Researcher: A tryptophan on one of the target's strands lies against the binder's loop and strand residues. The target is the putative N-acetyltransferase YoaA from Sporolactobacillaceae, possibly a single domain of it, and the binder is a 93-residue minibinder.

Target: MQSMDEAYQFVQYFSVYNPEFPVLRWAIRSKDGRIFYGTGGFYKINLQHRRAEIGGELLKQHWSKGVATEAMSGIVNYGFNVLRLNRIMAMVAPDNKAANALINKGFFKREGCLRQWEKWGDRWVDLNIYSLLQEEWRKIK

Starting binder: SPKNPEDIETKGGLTLIIFKPEDSKIMEQAAINFLKDLIKSVKNAGDKLSKEEKKKQLKEIKEVIELLKEKFPDIEKDPELKKALEDLEKSLQ

Modelled complex:
């Protein structure tokens, strides 16, 4: 069963694309390519300041299978080792339990709450802001 | 093995392939299926939603469709989605 909150989150995933800031997005697939789990990647890539925002969306039938954790780990590794990022950030609604659990598994540090950051229908929604630094990531490898 | 430098193979067996235009079609169909399920849920809510609440959610669903048109310009032309919207609208007249 779907809800309007899920609908607005789905829209936000696609509406954060900004042509002015580079995007690097991957299709998340099984090893043989036959299963499409969803997408994930970086938004707002800034190589001068060596930072980017991480985000993604998995198809609902694939939630809670460890796919998100594994994909995030691969994308984070790419960001630090290939893109040479210093900082990766994420923004997550406080009541999105799955996303908060995923970010915590990645050892992201919460930096605060952006009050009334997004409008979902008639409701203003806060977003928690998290970050992971390269020096922190190297310690948890 | 990854074929392109940007591709990622994870230890657990995922393959992350740079997003391509044909992948956008898969995400569009997922959005269509999501919207159809949402509309069906609203229509079939019975007493769980008042008629006024159903009308409000119909309006919000139309807003979501308009927002998605920036990425998927033809999304509302899908015949099953169009039929689902028409059925819900008719049930609220």
């Amino acid at each position: 069963m779907q809800s309007m909150d899920e609908a607005y989150q789905f829209v936000q995933y696609f509406s954060v694309y900004n042509p002015e800031f580079p995007v690097l997005r991957w299709a998340i697939r099984s090893k043989d390519g036959r299963i499409f789990y969803g997408t994930g990647g970086f938004y707002k890539i800034n190589l001068q300041h060596r930072r980017a925002e991480i985000g993604g969306e998995l198809l609902k039938q694939h939630w809670s299978k460890g796919v998100a954790t594994e994909a995030m780990s691969g994308i984070v590794n790419y960001g630090f080792n290939v893109l040479r990022l210093n900082r990766i950030m994420a923004m997550v609604a406080p009541d999105n339990k799955a996303a908060n659990a995923l970010i915590n598994k990645g050892f992201f540090k919460r930096e605060g709450c952006l009050r009334q950051w997004e409008k979902w229908g008639d409701r203003w929604v806060d977003l928690n802001i998290y970050s992971l630094l390269q020096e922190e990531w190297r310690k948890i490898k | 093995s990854p074929k392109n430098p940007e591709d990622i193979e994870t230890k657990g067996g995922l393959t992350l392939i740079i997003f391509k235009p044909e992948d956008s079609k898969i995400m569009e169909q997922a959005a269509i299926n999501f919207l159809k399920d949402l509309i069906k849920s609203v229509k079939n809510a019975g007493d769980k939603l008042s008629k006024e609440e159903k009308k409000k959610q119909l309006k919000e669903i139309k807003e979501v469709i308009e927002l998605l048109k920036e990425k998927f310009p033809d999304i509302e032309k899908d015949p099953e989605l169009k039929k689902a919207l028409e059925d819900l609208e008719k049930s609220l007249q």

Modeller: That tryptophan is Trp26. The binder's second strand pairs with the target strand that carries it, while two binder helices lie against the target's N-terminal helix. All structures and binding effects here, however plausible, are computed rather than measured.

Researcher: Binder Ile17, in the second strand, makes a backbone hydrogen bond with target Ala27. Does Ile17Glu weaken or strengthen the grip?

Modeller: It strengthens the predicted grip, and this variant becomes the running best. Glu17 keeps the backbone bond and adds a salt bridge to target Arg29. The gain probably comes from placing a negative charge beside that arginine without disturbing the strand pairing.

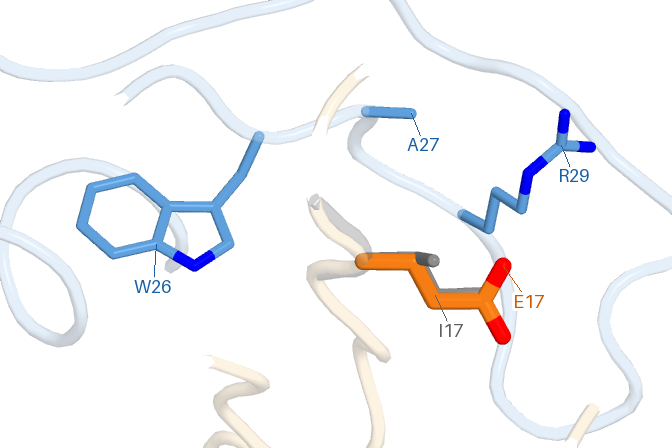
Ile17Glu near target Trp26, Ala27 and Arg29, with the old side chain gray, the new one orange and target residues blue. These views use one predicted model apiece and draw its polar contacts as dashes; some don't hold up in repeat predictions, and the text doesn't count them.

Researcher: Binder Asp23, in the first helix, also forms a salt bridge with target Arg29 and rests against Phe36. Is Ala tolerated there, as Asp23Ala, without loss of affinity?

Modeller: No, predicted affinity falls sharply. The variant has no reliable bound arrangement, so its contacts cannot be read. Alanine has no charge to offer Arg29, which suggests that this salt bridge helps position the binder.

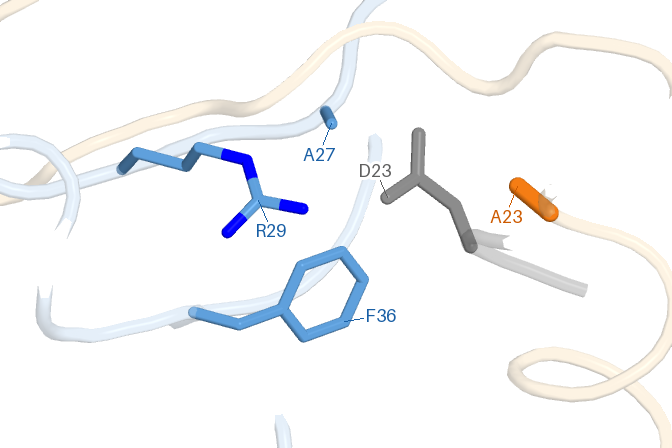
Asp23Ala laid onto the earlier design's pose, with target Ala27, Arg29 and Phe36.

Researcher: Binder Thr15, in the second strand, pairs its backbone with target Arg29. Should I worry that Thr15Ile wrecks binding?

Modeller: No, it seems to leave predicted binding alone, and Thr15 stays. Isoleucine preserves the pairing and adds contact with target Lys31. Both side chains are beta-branched and suit a strand, which may explain the even exchange.

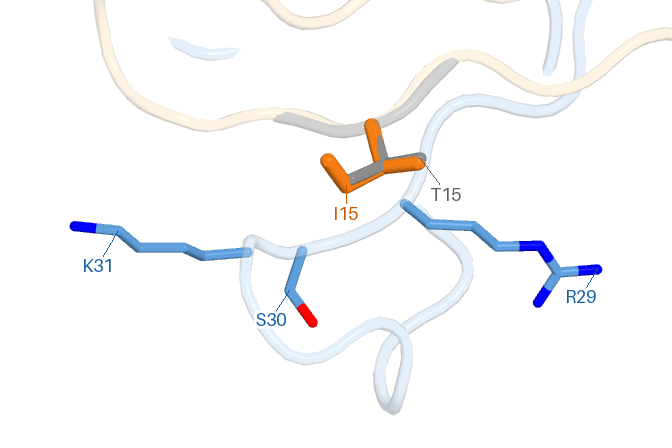
Thr15Ile with target Arg29, Ser30 and Lys31.

Researcher: Binder Ser24, in the first helix, has no consistent contact with the target. Does Ser24Met disrupt association?

Modeller: No, modelled association is essentially unaffected, so the serine remains. Methionine only grazes target Arg25, probably burying too little surface to matter.

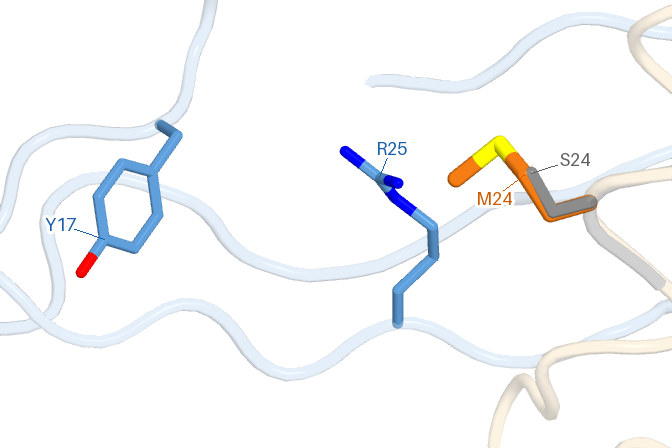
Ser24Met with target Tyr17 and Arg25.

Researcher: Binder Glu63, in the second helix, hydrogen-bonds to target Tyr8. Glu63Asp would impair recognition: true?

Modeller: Not true; predicted recognition stays steady, and the running best is unchanged. The shorter aspartate makes no lasting target contact, so the bond to Tyr8 appears to contribute little.

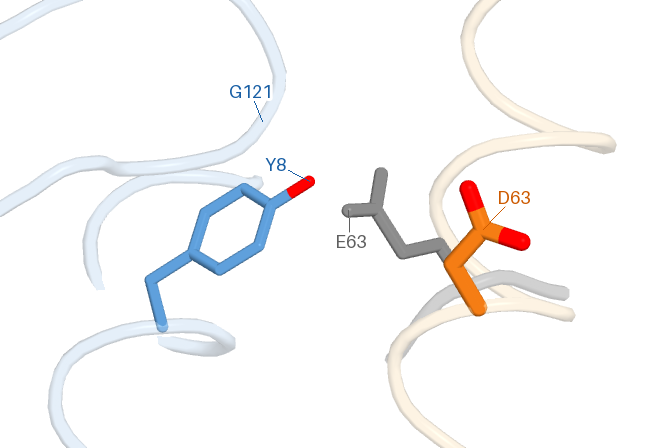
Glu63Asp with target Tyr8 and Gly121.

Researcher: Binder Phe72, in the loop after the second helix, leans on target Phe14. Give a verdict on Phe72Glu: tighter, looser or the same?

Modeller: About the same in the prediction, so it is not adopted. Glu72 still touches Phe14. Elsewhere, binder Met27 gains contact with target Tyr13, and binder Ala30 and Phe34 with target Phe10. An aromatic ring seems unnecessary at position 72.

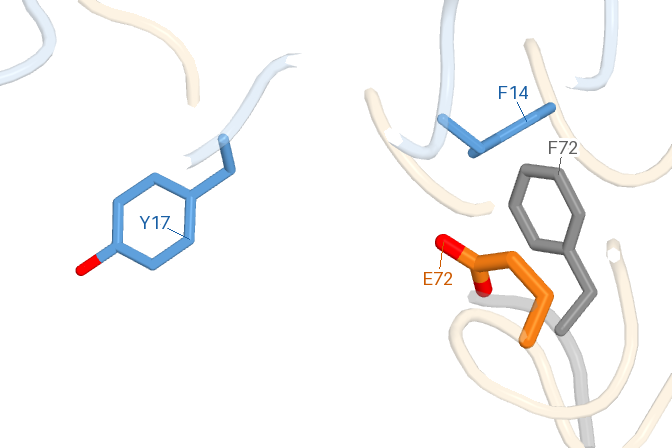
Phe72Glu with target Phe14 and Tyr17.

Researcher: Binder Val64, in the second helix, nestles against target Ala7, Tyr8 and Val11. Does Val64Glu weaken or strengthen the grip?

Modeller: It weakens the computed grip, and valine stays. Glu64 reaches Tyr8 and Val11 but loses Ala7, and binder Glu63 loses its bond to Tyr8. The likely cost is putting a charge on a largely nonpolar patch, where shedding water goes uncompensated.

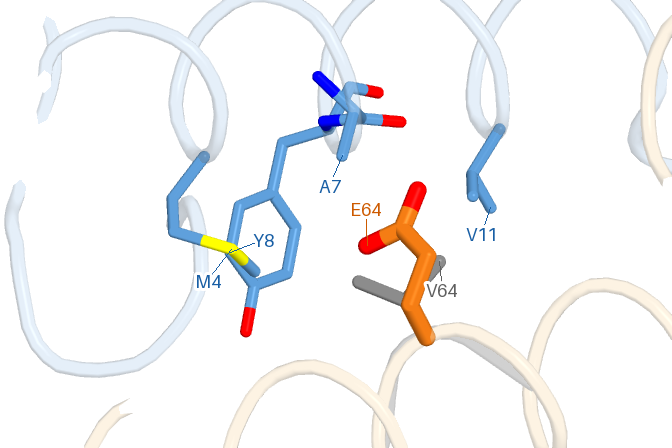
Val64Glu with target Met4, Ala7, Tyr8 and Val11.

Researcher: Binder Leu38, in the first helix, touches target Gln2 and Ser3. Is Leu38Ile tolerated without loss of affinity?

Modeller: Yes, with predicted affinity about unchanged, so leucine is retained. Ile38 keeps Gln2 and trades Ser3 for Met4. This end of the target helix seems to accept either nonpolar shape.

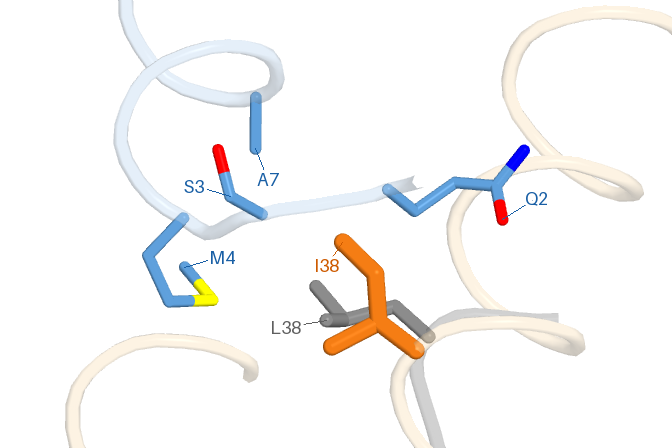
Leu38Ile with target Gln2, Ser3, Met4 and Ala7.

Researcher: Binder Glu6, in the loop before the first strand, hydrogen-bonds through its backbone to target Trp26. I'm worried Glu6Asp might wreck binding. Should I be?

Modeller: No, it is expected to enhance binding, and it joins Glu17 in the running best. Asp6 keeps the Trp26 bond, and now both lies against target Tyr78 and hydrogen-bonds to it. With the charge unchanged, the shorter reach probably places the carboxylate better for that tyrosine.

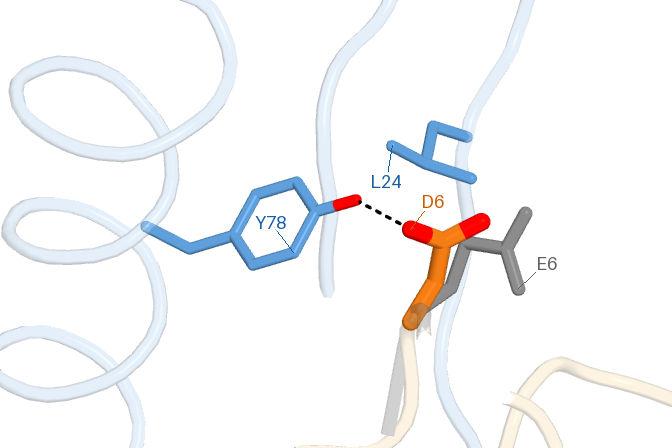
Glu6Asp with target Leu24 and Tyr78.

Researcher: Binder Phe19, just past the second strand, pairs its backbone with target Arg25 and lies against Arg25 and Thr39. Does Phe19Val disrupt association?

Modeller: Yes, modelled association is disrupted, so phenylalanine stays. Val19 holds on to Arg25 and touches Trp26 and Ala27, but loses Thr39. Binder Met27 and Gln29 find new contacts, yet binder Asp23 loses its salt bridge to target Arg29, and both Asp23 and Met27 leave target Phe36. The ring's particular fit may keep the first helix seated.

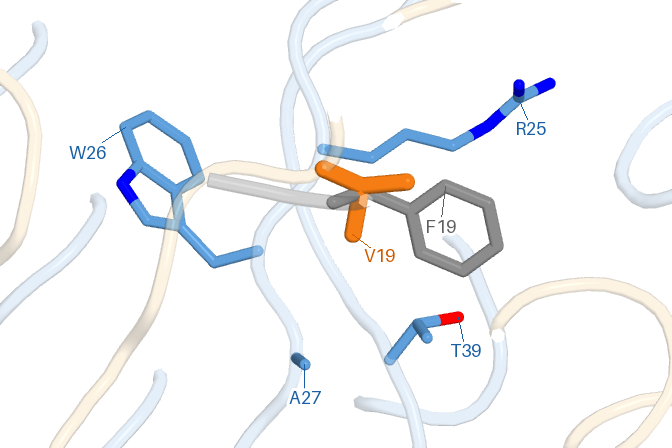
Phe19Val with target Arg25, Trp26, Ala27 and Thr39.

Researcher: Binder Phe72 still sits against target Phe14. Phe72Val would impair recognition: true?

Modeller: Not true; predicted recognition improves, and Val72 is carried forward. It still touches Phe14. Binder Thr15 gains a hydrogen bond to the backbone of target Lys31, and binder Asp23 and Met27 meet target Ala27 and Tyr13 respectively, while binder Leu38 loses target Met4. A compact nonpolar residue may let the binder settle better, though the local contacts do not explain why valine outdoes glutamate.

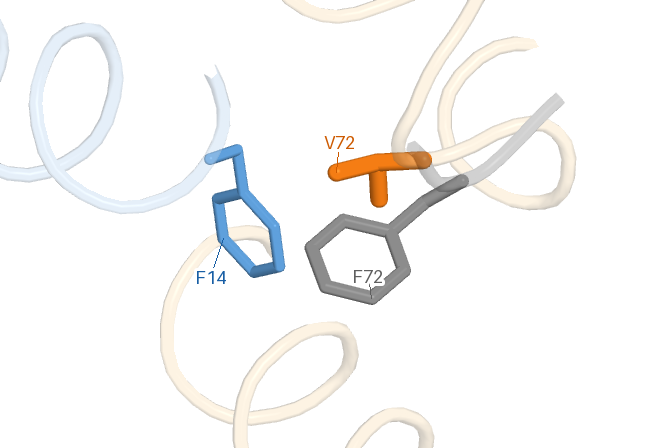
Phe72Val with target Phe14.

Researcher: Binder Leu68, in the second helix, contacts target Val11 and Phe14. Your verdict on Leu68Ile: tighter, looser or the same?

Modeller: Looser, as modelled, so Leu68 remains. Isoleucine touches the same residues, and binder Ala31 even gains contact with Phe14, so the contacts do not account for the loss. Branching close to the backbone may suit this helical position less well.

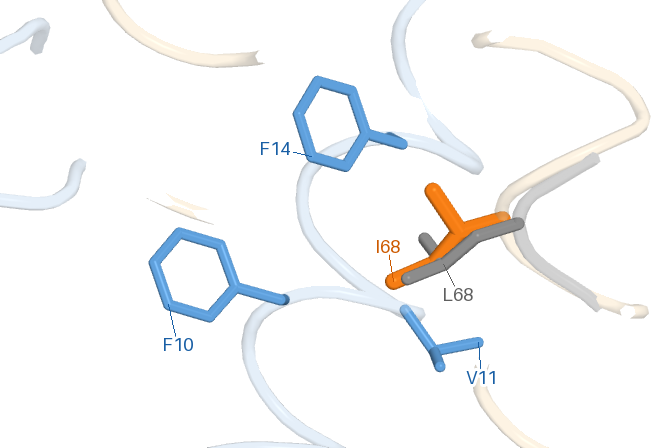
Leu68Ile with target Phe10, Val11 and Phe14.

Researcher: With Val72 in place, binder Phe19 still touches target Arg25 and Thr39. Does Phe19Val weaken or strengthen the grip in this setting?

Modeller: It greatly weakens the predicted grip, and is again set aside. Valine once more trades Thr39 for Trp26 and Ala27. Binder Asp23 loses target Ala27, Phe36 and the Arg29 salt bridge, and new contacts from binder Ile26, Met27 and Gln29 do not compensate. The repeated pattern suggests that position 19 supports Asp23's placement.

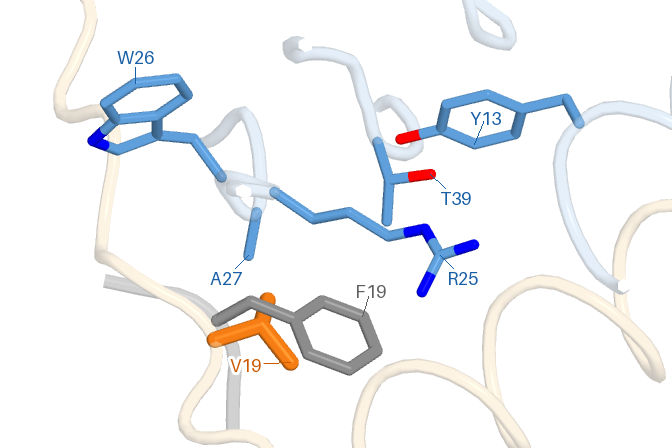
Phe19Val with target Tyr13, Arg25, Trp26, Ala27 and Thr39.

Researcher: Binder Lys71, at the end of the second helix, lies against target Phe14 and hydrogen-bonds to its backbone. Is Lys71Gln tolerated without loss of affinity?

Modeller: Yes, computed affinity holds roughly level, and lysine is kept. Gln71 retains the packing without the hydrogen bond. Binder Glu17 packs more against target Arg29, while binder Met27 loses target Phe14. Neither the lysine's charge nor its bond appears essential.

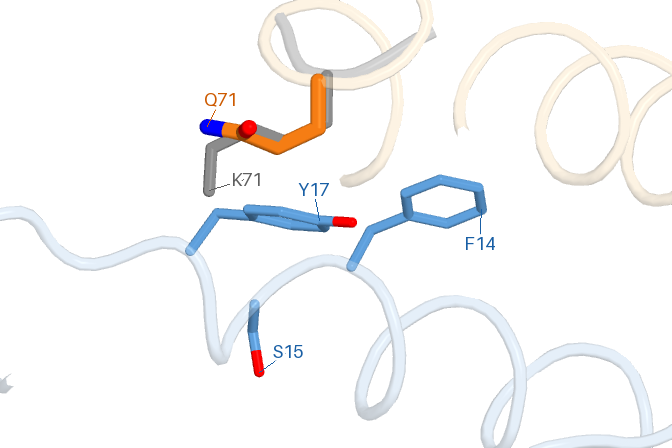
Lys71Gln with target Phe14, Ser15 and Tyr17.

Researcher: Binder Thr10, in the first strand, touches and hydrogen-bonds to target Glu70. Should I worry about Thr10Tyr?

Modeller: Yes, binding is predicted to worsen, so threonine stays. Tyr10 lies against target Glu70 and Gly74, bonds to Ser73, and bonds through its backbone to Lys31. Binder Ile8 and Leu14 also gain contacts. The hydrogen bond to Glu70 is gone, however, and a small hydroxyl-bearing residue beside that charge may be worth more than the added surface.

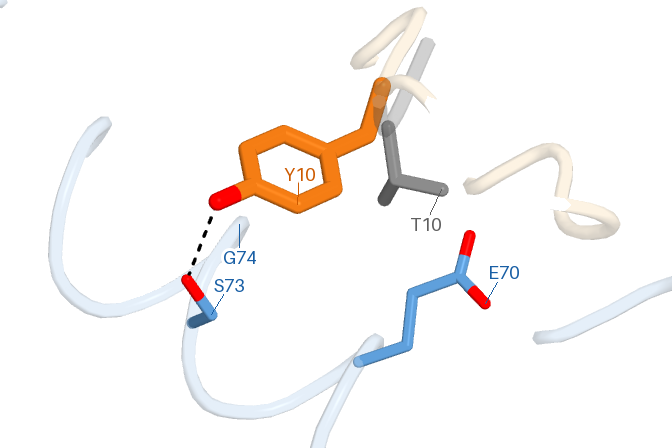
Thr10Tyr with target Glu70, Ser73 and Gly74.

Researcher: Binder Leu67, in the second helix, rests on target Val11. Does Leu67Phe disrupt association?

Modeller: Yes, severely in the prediction, and leucine is retained. Phe67 still touches Val11, while binder Met27 loses target Phe14. That small change hardly explains so large a drop, but a rigid ring may be too bulky where these helices meet.

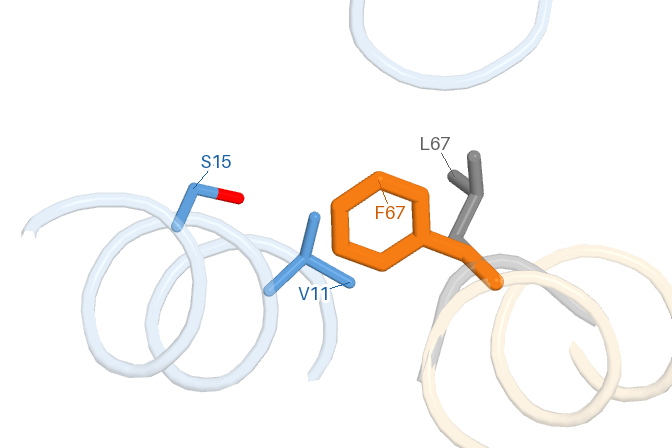
Leu67Phe with target Val11 and Ser15.

Researcher: Binder Asp23 now touches target Ala27 and Phe36, besides its salt bridge to Arg29. Asp23Ser would impair recognition: true?

Modeller: True, predicted recognition is badly impaired, so aspartate stays. As with alanine, no dependable binding pose emerges. A short, neutral hydroxyl apparently cannot stand in for the carboxylate.

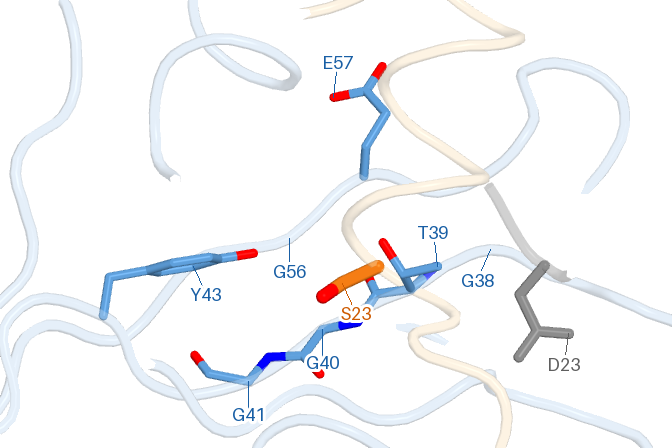
Asp23Ser laid onto the earlier design's pose, with target residues including Gly38, Thr39, Tyr43 and Glu57.

Researcher: Binder Phe19 keeps its ring against target Arg25 and Thr39. What is the verdict on Phe19Tyr: tighter, looser or the same?

Modeller: Looser in the model, and Phe19 remains. Tyrosine keeps the backbone pairing and both side-chain contacts, so these offer no explanation. Its hydroxyl may be poorly accommodated. Together with valine, it suggests a site sensitive to both shape and polarity.

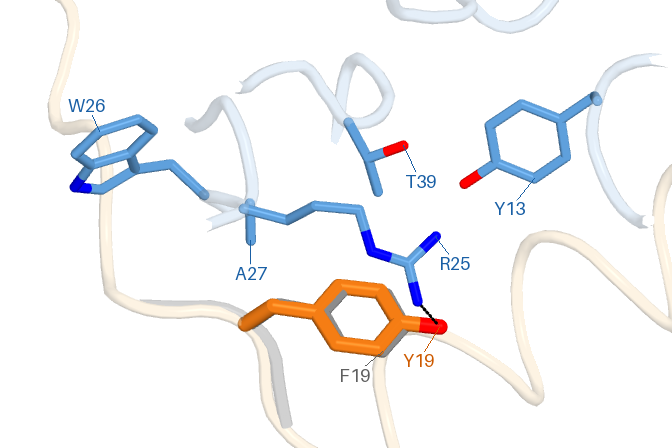
Phe19Tyr with target Tyr13, Arg25, Trp26, Ala27 and Thr39.

Researcher: Take binder Asp23 again, beside target Ala27, Arg29 and Phe36. Does Asp23Gln weaken or strengthen the grip?

Modeller: It weakens the predicted grip substantially, so it is not adopted. Gln23 touches only Ala27, losing Phe36 and the salt bridge. Binder Thr15 also loses its bond to target Lys31, and binder Met27 leaves target Phe14. Alanine, serine and glutamine differ in size and polarity but are all neutral, which points to the missing charge.

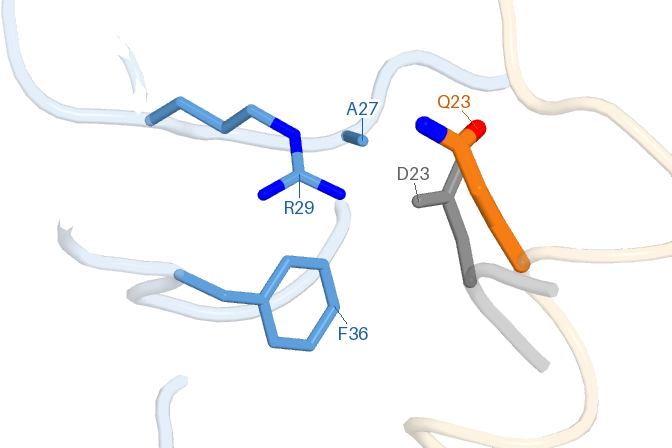
Asp23Gln with target Ala27, Arg29 and Phe36.

Researcher: Which design comes out best overall?

Modeller: The one carrying Glu6Asp, Ile17Glu and Phe72Val. It is predicted to bind far better than the start, with a confidently modelled interface.

Final binder: SPKNPDDIETKGGLTLEIFKPEDSKIMEQAAINFLKDLIKSVKNAGDKLSKEEKKKQLKEIKEVIELLKEKVPDIEKDPELKKALEDLEKSLQ

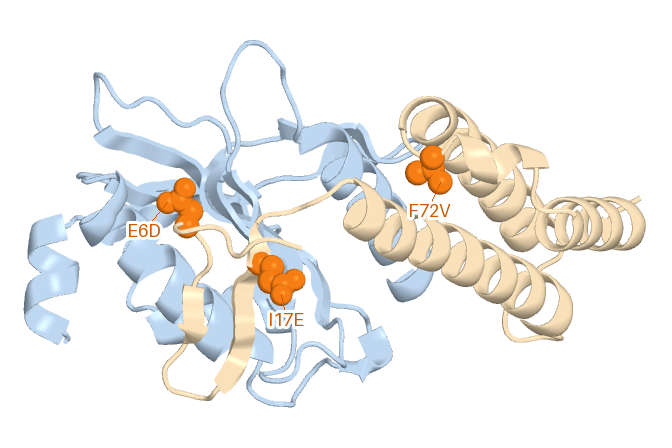
The whole final complex, with the target pale blue, the binder pale orange and the side chains that differ from the start as orange spheres.

Researcher: What does this target want from a binder?

Modeller: The predictions favor a strand paired along target Arg25 to Lys31, with acidic side chains at binder positions 17 and 23 facing target Arg29. Asp23 appears to be an anchor, with Phe19 supporting it. They also favor Asp6 beside target Tyr78 and Thr10 beside target Glu70. Binder Ile8, Leu16 and Ile18 cover target Trp26, and binder Met27 and Phe34 meet the target's N-terminal helix, though no variant probes these positions.

Along that helix, the predictions favor modest aliphatic side chains: binder Val64, Leu67 and Leu68 against target Val11, and binder Val72 against target Phe14. Binder positions 15, 24, 38, 63 and 71 accept the substitutions tried with little predicted effect. The changes to avoid are a neutral residue at 23, valine or tyrosine at 19, glutamate at 64, isoleucine at 68, and bulky rings at 10 or 67.